# Designing a minibinder for a RelE/ParE family toxin

How can a small helical protein cover a greasy patch while satisfying the charged and polar groups around it? That is the problem posed by this type II toxin-antitoxin system RelE/ParE family toxin from Bacteroidota. Its site combines aromatic and aliphatic side chains with an acid, several amides and a basic edge.

Target sequence: MRYKLIIQPEVFEDIQQGIDWYNSRQKGLGKRFFNAVQHEYKTLRVNPGFQVRYDEVKCLPVKKFPYMIHYYINEESKTVVIMGVINTYLNPSIWEKRTGKIN

Starting binder, 93 residues: MKKISKNKKKAKKYLKAFIEDPDDDLDFRIQNLLFHIYYYYKSVKEIVKDSKKRKKKEKKLKKLALDLQLNPSSITNLDALKKKYDKFLKIAK

Folding the sequences together gives this model.
Amino acid sequence: MRYKLIIQPEVFEDIQQGIDWYNSRQKGLGKRFFNAVQHEYKTLRVNPGFQVRYDEVKCLPVKKFPYMIHYYINEESKTVVIMGVINTYLNPSIWEKRTGKIN
Amino acid sequence: MKKISKNKKKAKKYLKAFIEDPDDDLDFRIQNLLFHIYYYYKSVKEIVKDSKKRKKKEKKLKKLALDLQLNPSSITNLDALKKKYDKFLKIAK
């Protein structure tokens, strides 16, 4: 059984900002970034892990790009909720805050 | 002649990508369509001035986006997805 994927509205802007940034650096690179995120979504639909705490925010790296997908799992509804696609090279304290301070 | 917003331009771009993409990956095509719906939704907030008409369009767009996200298994091939979106175009006009 596959998980349903609910994408918070802000995530479309997160991804679009990345697309625009990579296109400004190299023609066609934004499309590669878009595709990389979509490929990570395939993993989340099949095996997102499991939810240890109700409010735990999980992270999945985007292969080949310095971005993390932030999500949580509602096991009752078999739904993965995508909360953000965030650049990991931003201020380290900001990155730690956005990941919910797992440690 | 209406002034075209950045959101409407992005919506058109993603619709074009949805229609023209030769890729058979249905999940990928659904994502292009979701981006189209998102930017079209944002453009409705900017362009449609009649509050009642605006809210009606916004409600239909939200419903379509949610349906695509919750029921991807009901869309088994590209033709089914195109038919679902074509039905939406008639309603959203």

All structures here are models, and computation, not experiment, decides whether a mutation strengthens, weakens or maintains predicted binding. Each variant is made from the baseline, the best design so far, and compared with it. Mutations always refer to the binder.

## The charged edges

Problem 1. Binder D27 forms salt bridges with target R2, K42 and R45, while the binder's own K42 pairs with target E13. What does D27→E + K42→R do?

Solution. The variant underperforms badly in silico and has no reliable binding geometry. Both charges are preserved, so reach or shape may matter, but either mutation could be responsible. The starting design remains the baseline.

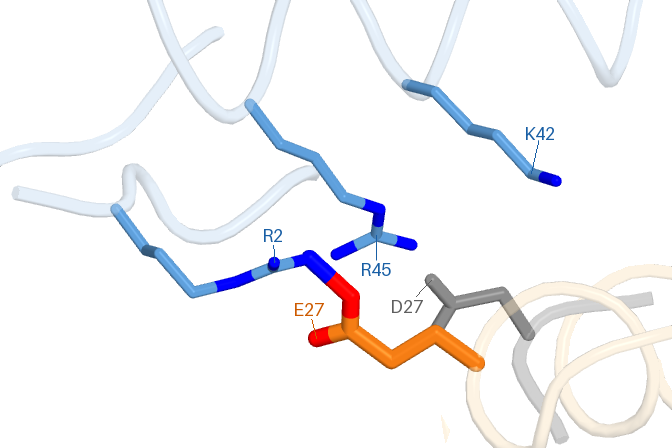
D27→E near target R2, K42 and R45, with the old side chain gray, the new one orange and target residues blue, as in all close-ups. These views use one predicted model apiece and draw its polar contacts as dashes; only those that persist from model to model count as bonds in the text.

Problem 2. Binder K42 pairs with target E13, and binder K82, in helix 4, has no lasting target contact. How does K42→R + K82→N fare?

Solution. It falls far below the baseline in silico, with its placement uncertain. Arginine at 42 is common to both variants so far, suggesting that its broad guanidinium group substitutes poorly for lysine, though it is never tested alone.

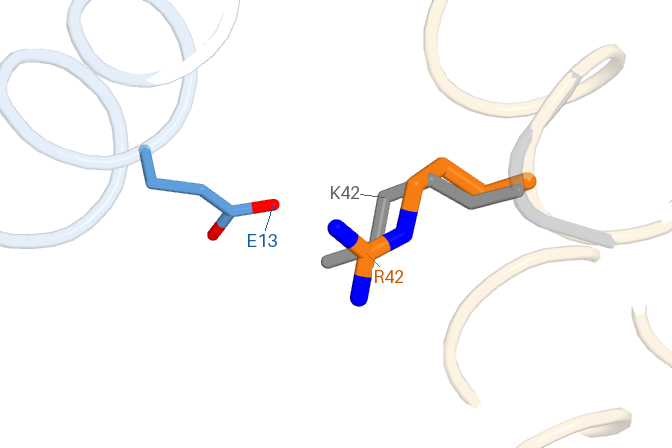
K42→R beside target E13.

Problem 3. Binder D27 faces the target's basic edge, and binder L34 rests on target F12. What follows from D27→F + L34→M?

Solution. The pair underperforms by a wide margin, and no dependable complex is predicted. Phenylalanine cannot form the aspartate's salt bridges, a plausible cost, although the more flexible methionine may contribute.

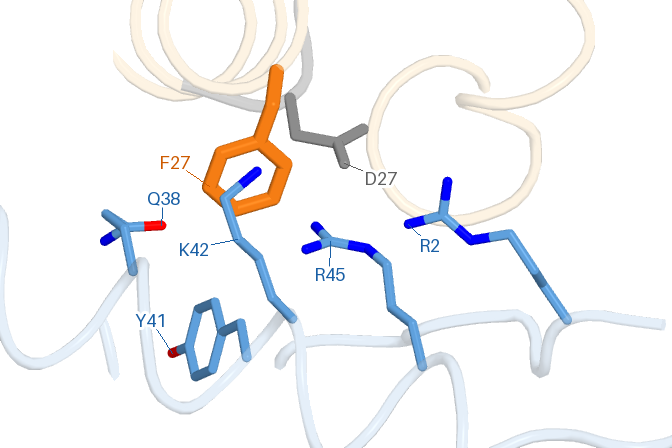
D27→F overlaid on the baseline pose, with target R2, Q38, Y41, K42 and R45.

## The flanking helices and loop

Problem 4. In helix 1, binder I4 makes no persistent target contact, while binder Y14 lies against target Q16 and hydrogen-bonds to it. What is the effect of I4→K + Y14→W?

Solution. In silico the variant is far weaker, without a well-defined pose. Lysine might disturb the binder's own packing, but there are no trustworthy contacts to separate its effect from the tryptophan's.

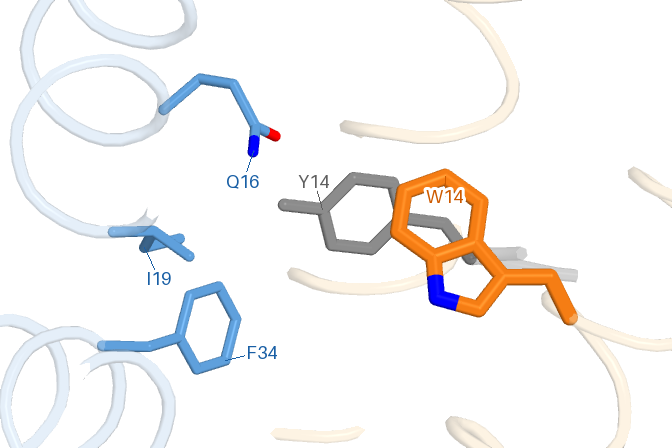
Y14→W superimposed on the baseline pose, near target Q16, I19 and F34.

Problem 5. Binder Y14 engages target Q16. Binder Q69, in helix 3, touches target I6 and hydrogen-bonds to the backbone of target I7. How does Y14→W + Q69→M compare?

Solution. It underperforms heavily, and the model cannot settle on a placement. Methionine lacks glutamine's amide, so a lost backbone hydrogen bond is one possible cause.

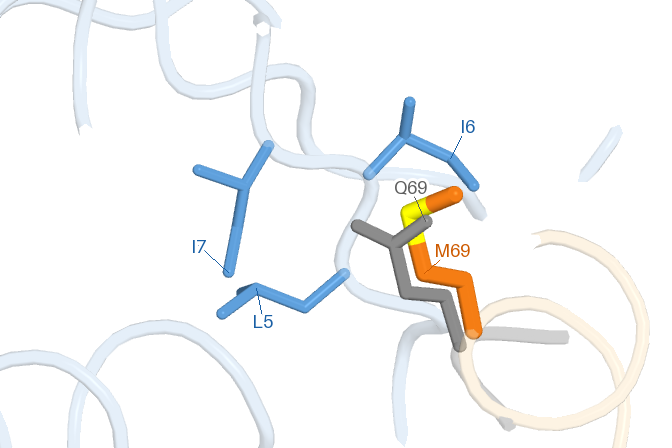
Q69→M overlaid on the baseline pose, beside target L5, I6 and I7.

Problem 6. Binder K10 leans on target Q16, and binder N32 on target F34. What happens with K10→H + N32→W?

Solution. Predicted binding drops sharply, leaving no credible pose. An indole may be too bulky for the asparagine's place, or histidine may lack lysine's reach.

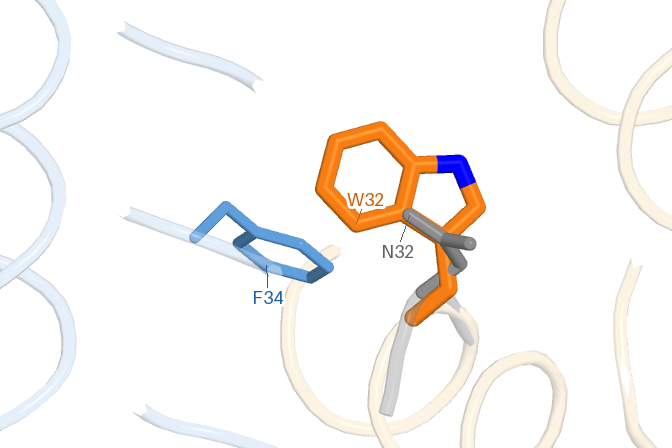
N32→W shown on the baseline pose, next to target F34.

Problem 7. Binder D25, in a loop, forms a salt bridge with target K42, and binder Q69 reaches the backbone of target I7. Where does D25→S + Q69→N stand?

Solution. This variant greatly underperforms in silico, and its docking is unresolved. Serine removes a charge and asparagine shortens the amide's reach, so either polar anchor may be lost.

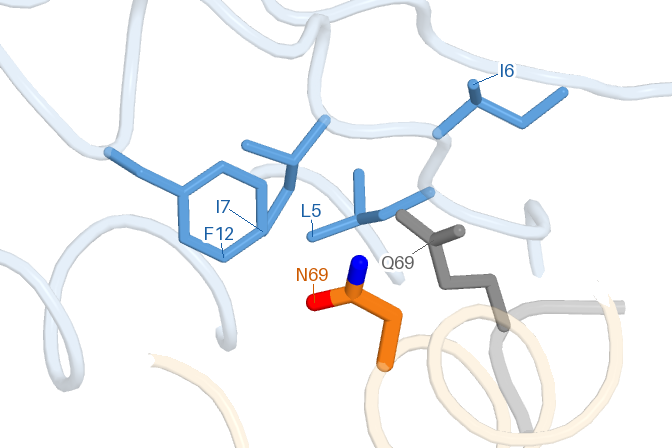
Q69→N with target L5, I6, I7 and F12.

## Along helix 2

Problem 8. Binder D27 pairs with the basic edge. Binder Y38 covers target P9, F12 and E13 and hydrogen-bonds to E13. What does D27→S + Y38→F yield?

Solution. The result is far poorer in silico, with no convincing bound arrangement. The mutations remove a carboxylate and a hydroxyl, probably weakening polar contacts at both ends of the helix's binding face.

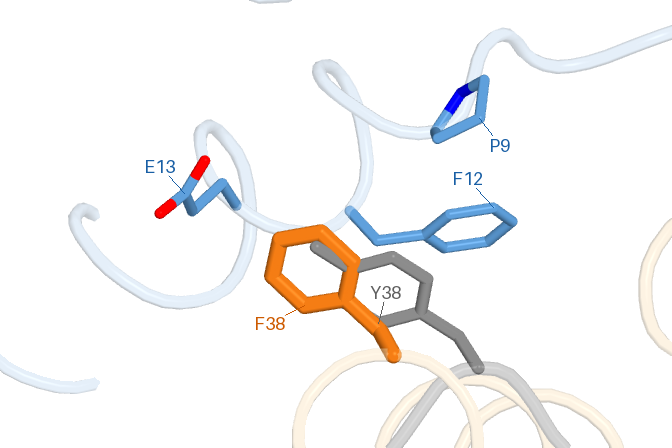
Y38→F beside target P9, F12 and E13.

Problem 9. Binder Y14 hydrogen-bonds to target Q16, while binder F35 sits against target F12, I15 and F34. How does Y14→F + F35→T perform?

Solution. It underperforms severely, and its position on the target is unclear. Threonine is probably too small to cover the hydrophobic patch, and phenylalanine at 14 has no hydrogen-bond donor to offer.

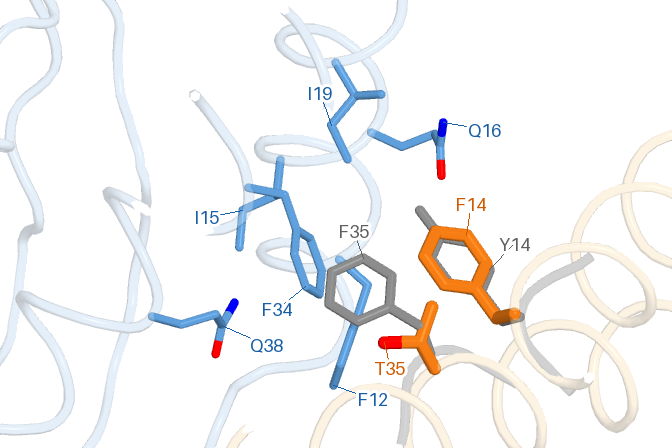
F35→T and Y14→F overlaid on the baseline pose, with target F12, I15, Q16, I19, F34 and Q38.

Problem 10. Binder L34 and F35 both contact target F12, with F35 also reaching target I15 and F34. What comes of L34→T + F35→R?

Solution. The variant trails the baseline by a long way in silico and lacks a reliable pose. Trimming one nonpolar side chain and placing a charge in the other's position probably leaves the greasy center poorly matched.

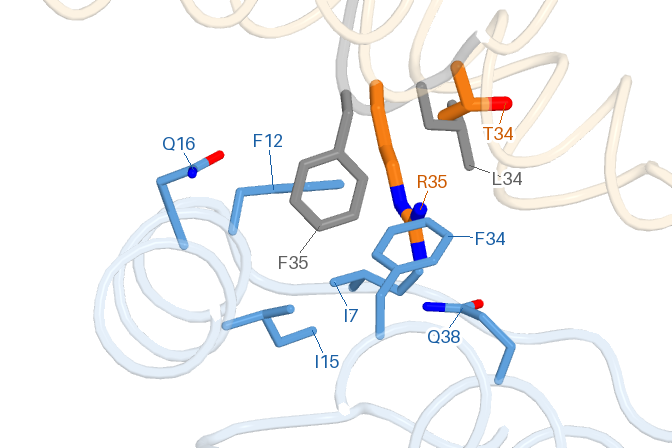
F35→R and L34→T superimposed on the baseline pose, near target I7, F12, I15, Q16, F34 and Q38.

Problem 11. Binder D27 forms salt bridges with target R2, K42 and R45, and neighboring F28 lies against target N35 and Q38. How does D27→E + F28→I turn out?

Solution. It outperforms in silico and becomes the baseline. E27 keeps the salt bridge to target R45 and lies along target Q38, Y41, K42 and R45. I28 retains the old ring's partners, and binder P72 now touches target M1.

The longer acid and smaller neighbor may fit better together. Glutamate also appeared in the first variant, alongside K42→R, so its value seems to depend on context, and neither mutation earns the credit alone.

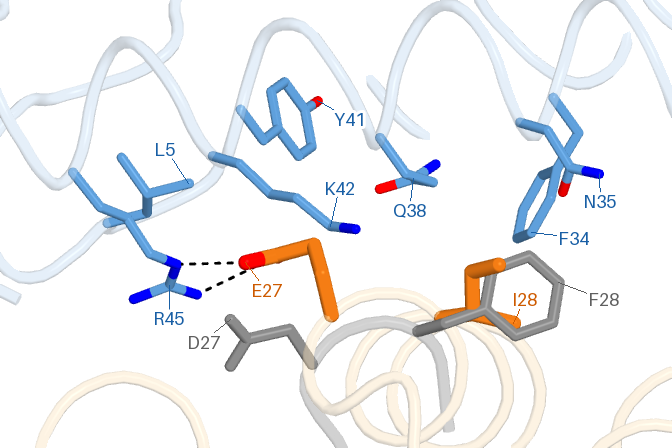
D27→E and F28→I with target L5, F34, N35, Q38, Y41, K42 and R45.

Problem 12. Binder I28 contacts target N35 and Q38, and binder L34 contacts target F12. What does I28→L + L34→E change?

Solution. The pair substantially underperforms the new baseline. L28 adds a contact with target F34, as do binder Y14 and Q31, but binder E27 loses target Q38 and Y41, and Q31 also leaves Y41. E34 still touches target F12. A carboxylate against that nonpolar ring is a likely penalty despite the contacts gained.

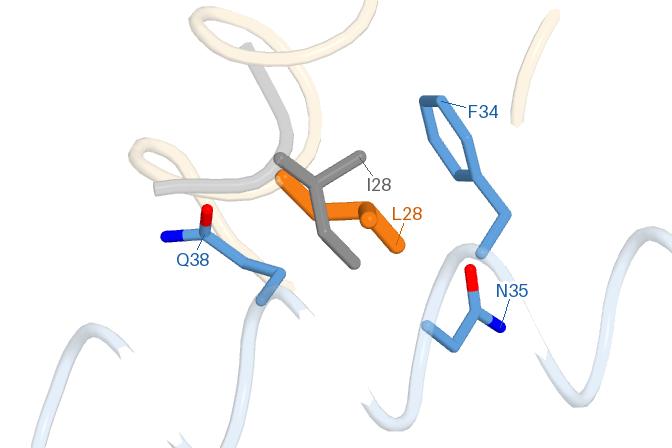
I28→L beside target F34, N35 and Q38.

## Around target E13, Q16 and the rim

Problem 13. Binder Y14 hydrogen-bonds to target Q16. Binder Y38 hydrogen-bonds to target E13 and covers P9 and F12. What is the outcome of Y14→W + Y38→H?

Solution. This variant outperforms in silico, and both mutations are carried forward. W14 keeps the bond to target Q16 while reaching target I19 and F34. H38 preserves the bond to target E13 and the packing against P9 and F12. Binder E27 trades its packing on target Q38, Y41 and K42 for a salt bridge with K42.

Both new rings can donate a hydrogen bond, and the indole may add useful nonpolar coverage. Tryptophan did not rescue the variants in Problems 4 and 5, however, so the gain belongs to this combination on this baseline.

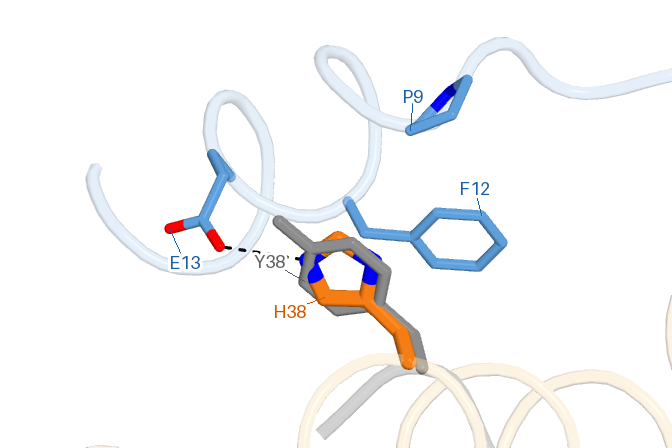
Y38→H with target P9, F12 and E13.

Problem 14. Binder H38 and Y39 both hydrogen-bond to target E13. H38 also touches target P9 and F12, and Y39 packs against target E13 and Q16. How does H38→W + Y39→N fare?

Solution. It underperforms markedly in silico, and the binder shifts. W38 keeps the histidine's partners, but N39 touches only target Q16. Binder Q31 gains target L5, I7 and R45, while binder K10 loses target Q16 and W14 loses both I19 and its bond to Q16. Exchanging large and small side chains at adjacent positions may pull helix 1 off its contacts.

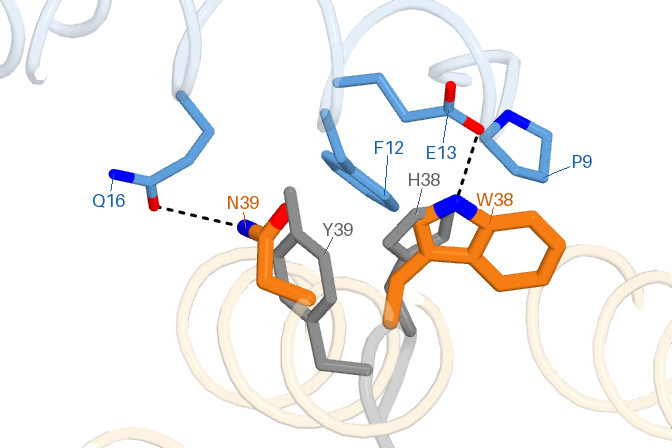
H38→W and Y39→N near target P9, F12, E13 and Q16.

Problem 15. Binder W14 engages target Q16, I19 and F34, and binder H38 engages target P9, F12 and E13. What results from W14→T + H38→F?

Solution. The variant is much weaker in silico, with no dependable placement. Threonine probably cannot span the indole's contacts, and phenylalanine cannot hydrogen-bond to target E13, the same shortcoming suspected in Problem 8.

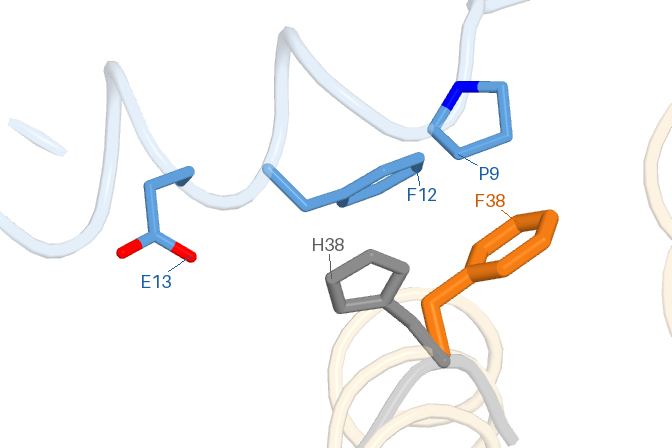
H38→F beside target P9, F12 and E13.

Problem 16. Binder W14 spans target Q16, I19 and F34, while binder L70 rests on target K4 and I6. What about W14→M + L70→A?

Solution. Together they underperform by a large margin. M14 holds no stable target contact, and A70 keeps only target K4. Binder K10 also loses target Q16, and E27 loses its salt bridge to target K42. Added packing from binder E27, I28 and N32 apparently cannot offset thinner coverage on both flanks.

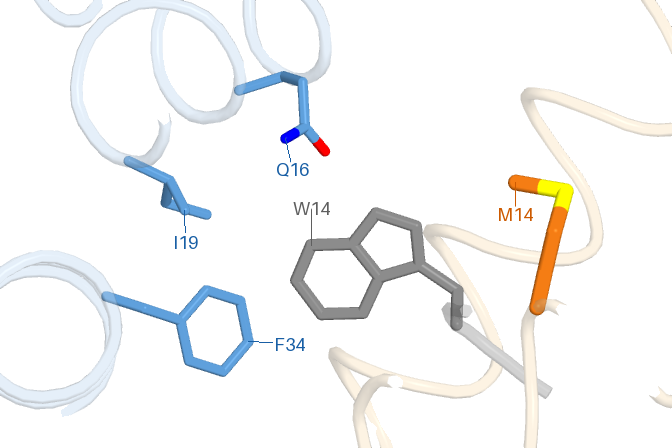
W14→M with target Q16, I19 and F34.

Problem 17. Binder E27 forms salt bridges with target K42 and R45 and touches target M1, while binder K42 pairs with target E13. How does E27→Y + K42→A compare?

Solution. In silico it falls well short of the baseline. Y27 lies against target Y41, K42 and R45 without forming salt bridges, and A42 no longer holds the target. Contacts from binder K10 and W14 to target Q16 also suffer. Packing seems a poor replacement for charge pairing at these edges.

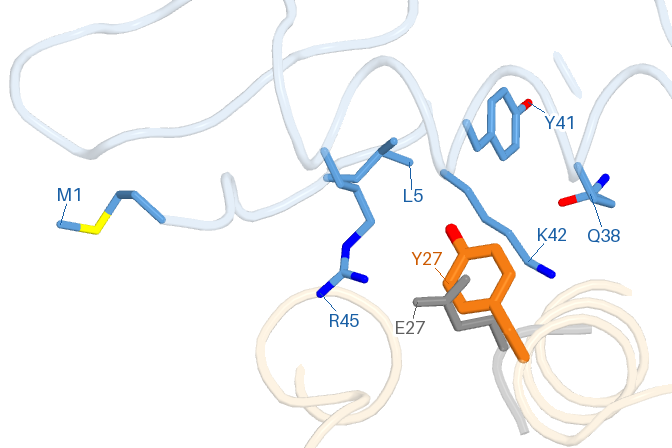
E27→Y near target M1, L5, Q38, Y41, K42 and R45.

Problem 18. Binder A17 has no regular target contact, and binder Y39 hydrogen-bonds to target E13 while packing against E13 and Q16. What does A17→D + Y39→F do?

Solution. The variant underperforms in silico, though less drastically than the other rejected variants. F39 keeps the packing but loses the hydrogen bond, and binder H38 and K42 gain packing against target E13. The missing hydroxyl is a plausible cause, although D17, which remains out of contact, could affect helix 1.

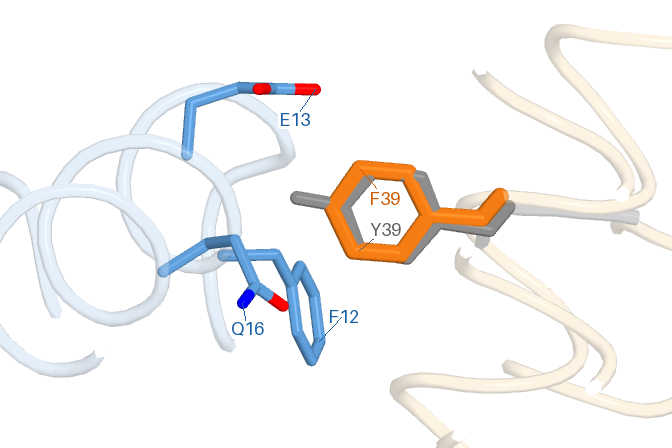
Y39→F beside target F12, E13 and Q16.

## The whole interface

The best design comes from Problem 13 and carries Y14→W + D27→E + F28→I + Y38→H. It far outperforms the starting binder in silico, and its interface is predicted with confidence.

Final sequence: MKKISKNKKKAKKWLKAFIEDPDDDLEIRIQNLLFHIHYYYKSVKEIVKDSKKRKKKEKKLKKLALDLQLNPSSITNLDALKKKYDKFLKIAK

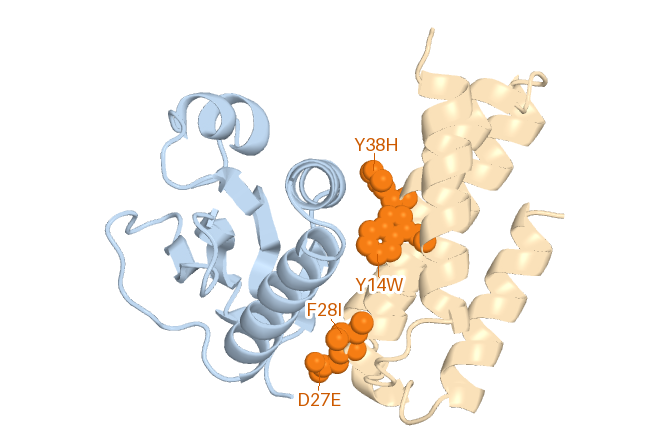
The final complex, with the target pale blue, the binder pale orange and side chains that differ from the start as orange spheres.

Because mutations come in pairs, preferences at single positions are inferences. At the center, the predictions favor nonpolar binder L34 and F35 against target F12, with F35 extending to target I15 and F34. Compact I28 fits beside target F34 and Q38, and binder Q31 lies along target Q38 and Y41.

Around that center, they favor rings that also donate hydrogen bonds: binder W14 toward target Q16, and binder H38 and Y39 toward target E13. The edges call for complementary charge, with binder K42 facing target E13, binder E27 facing target K42 and R45, and binder D25 and D21 pairing with target K42 and K31, respectively. On the target's strand, binder Q69 supplies an amide for the I7 backbone, and binder L70 covers K4 and I6.

The predictions disfavor charged or small polar residues in the hydrophobic center, phenylalanine in place of a hydrogen-bonding ring, shortened flanking side chains and neutralized salt bridges. Even arginine for lysine at binder position 42 appears unfavorable, so this site seems to need the right shape and reach as well as the right charge.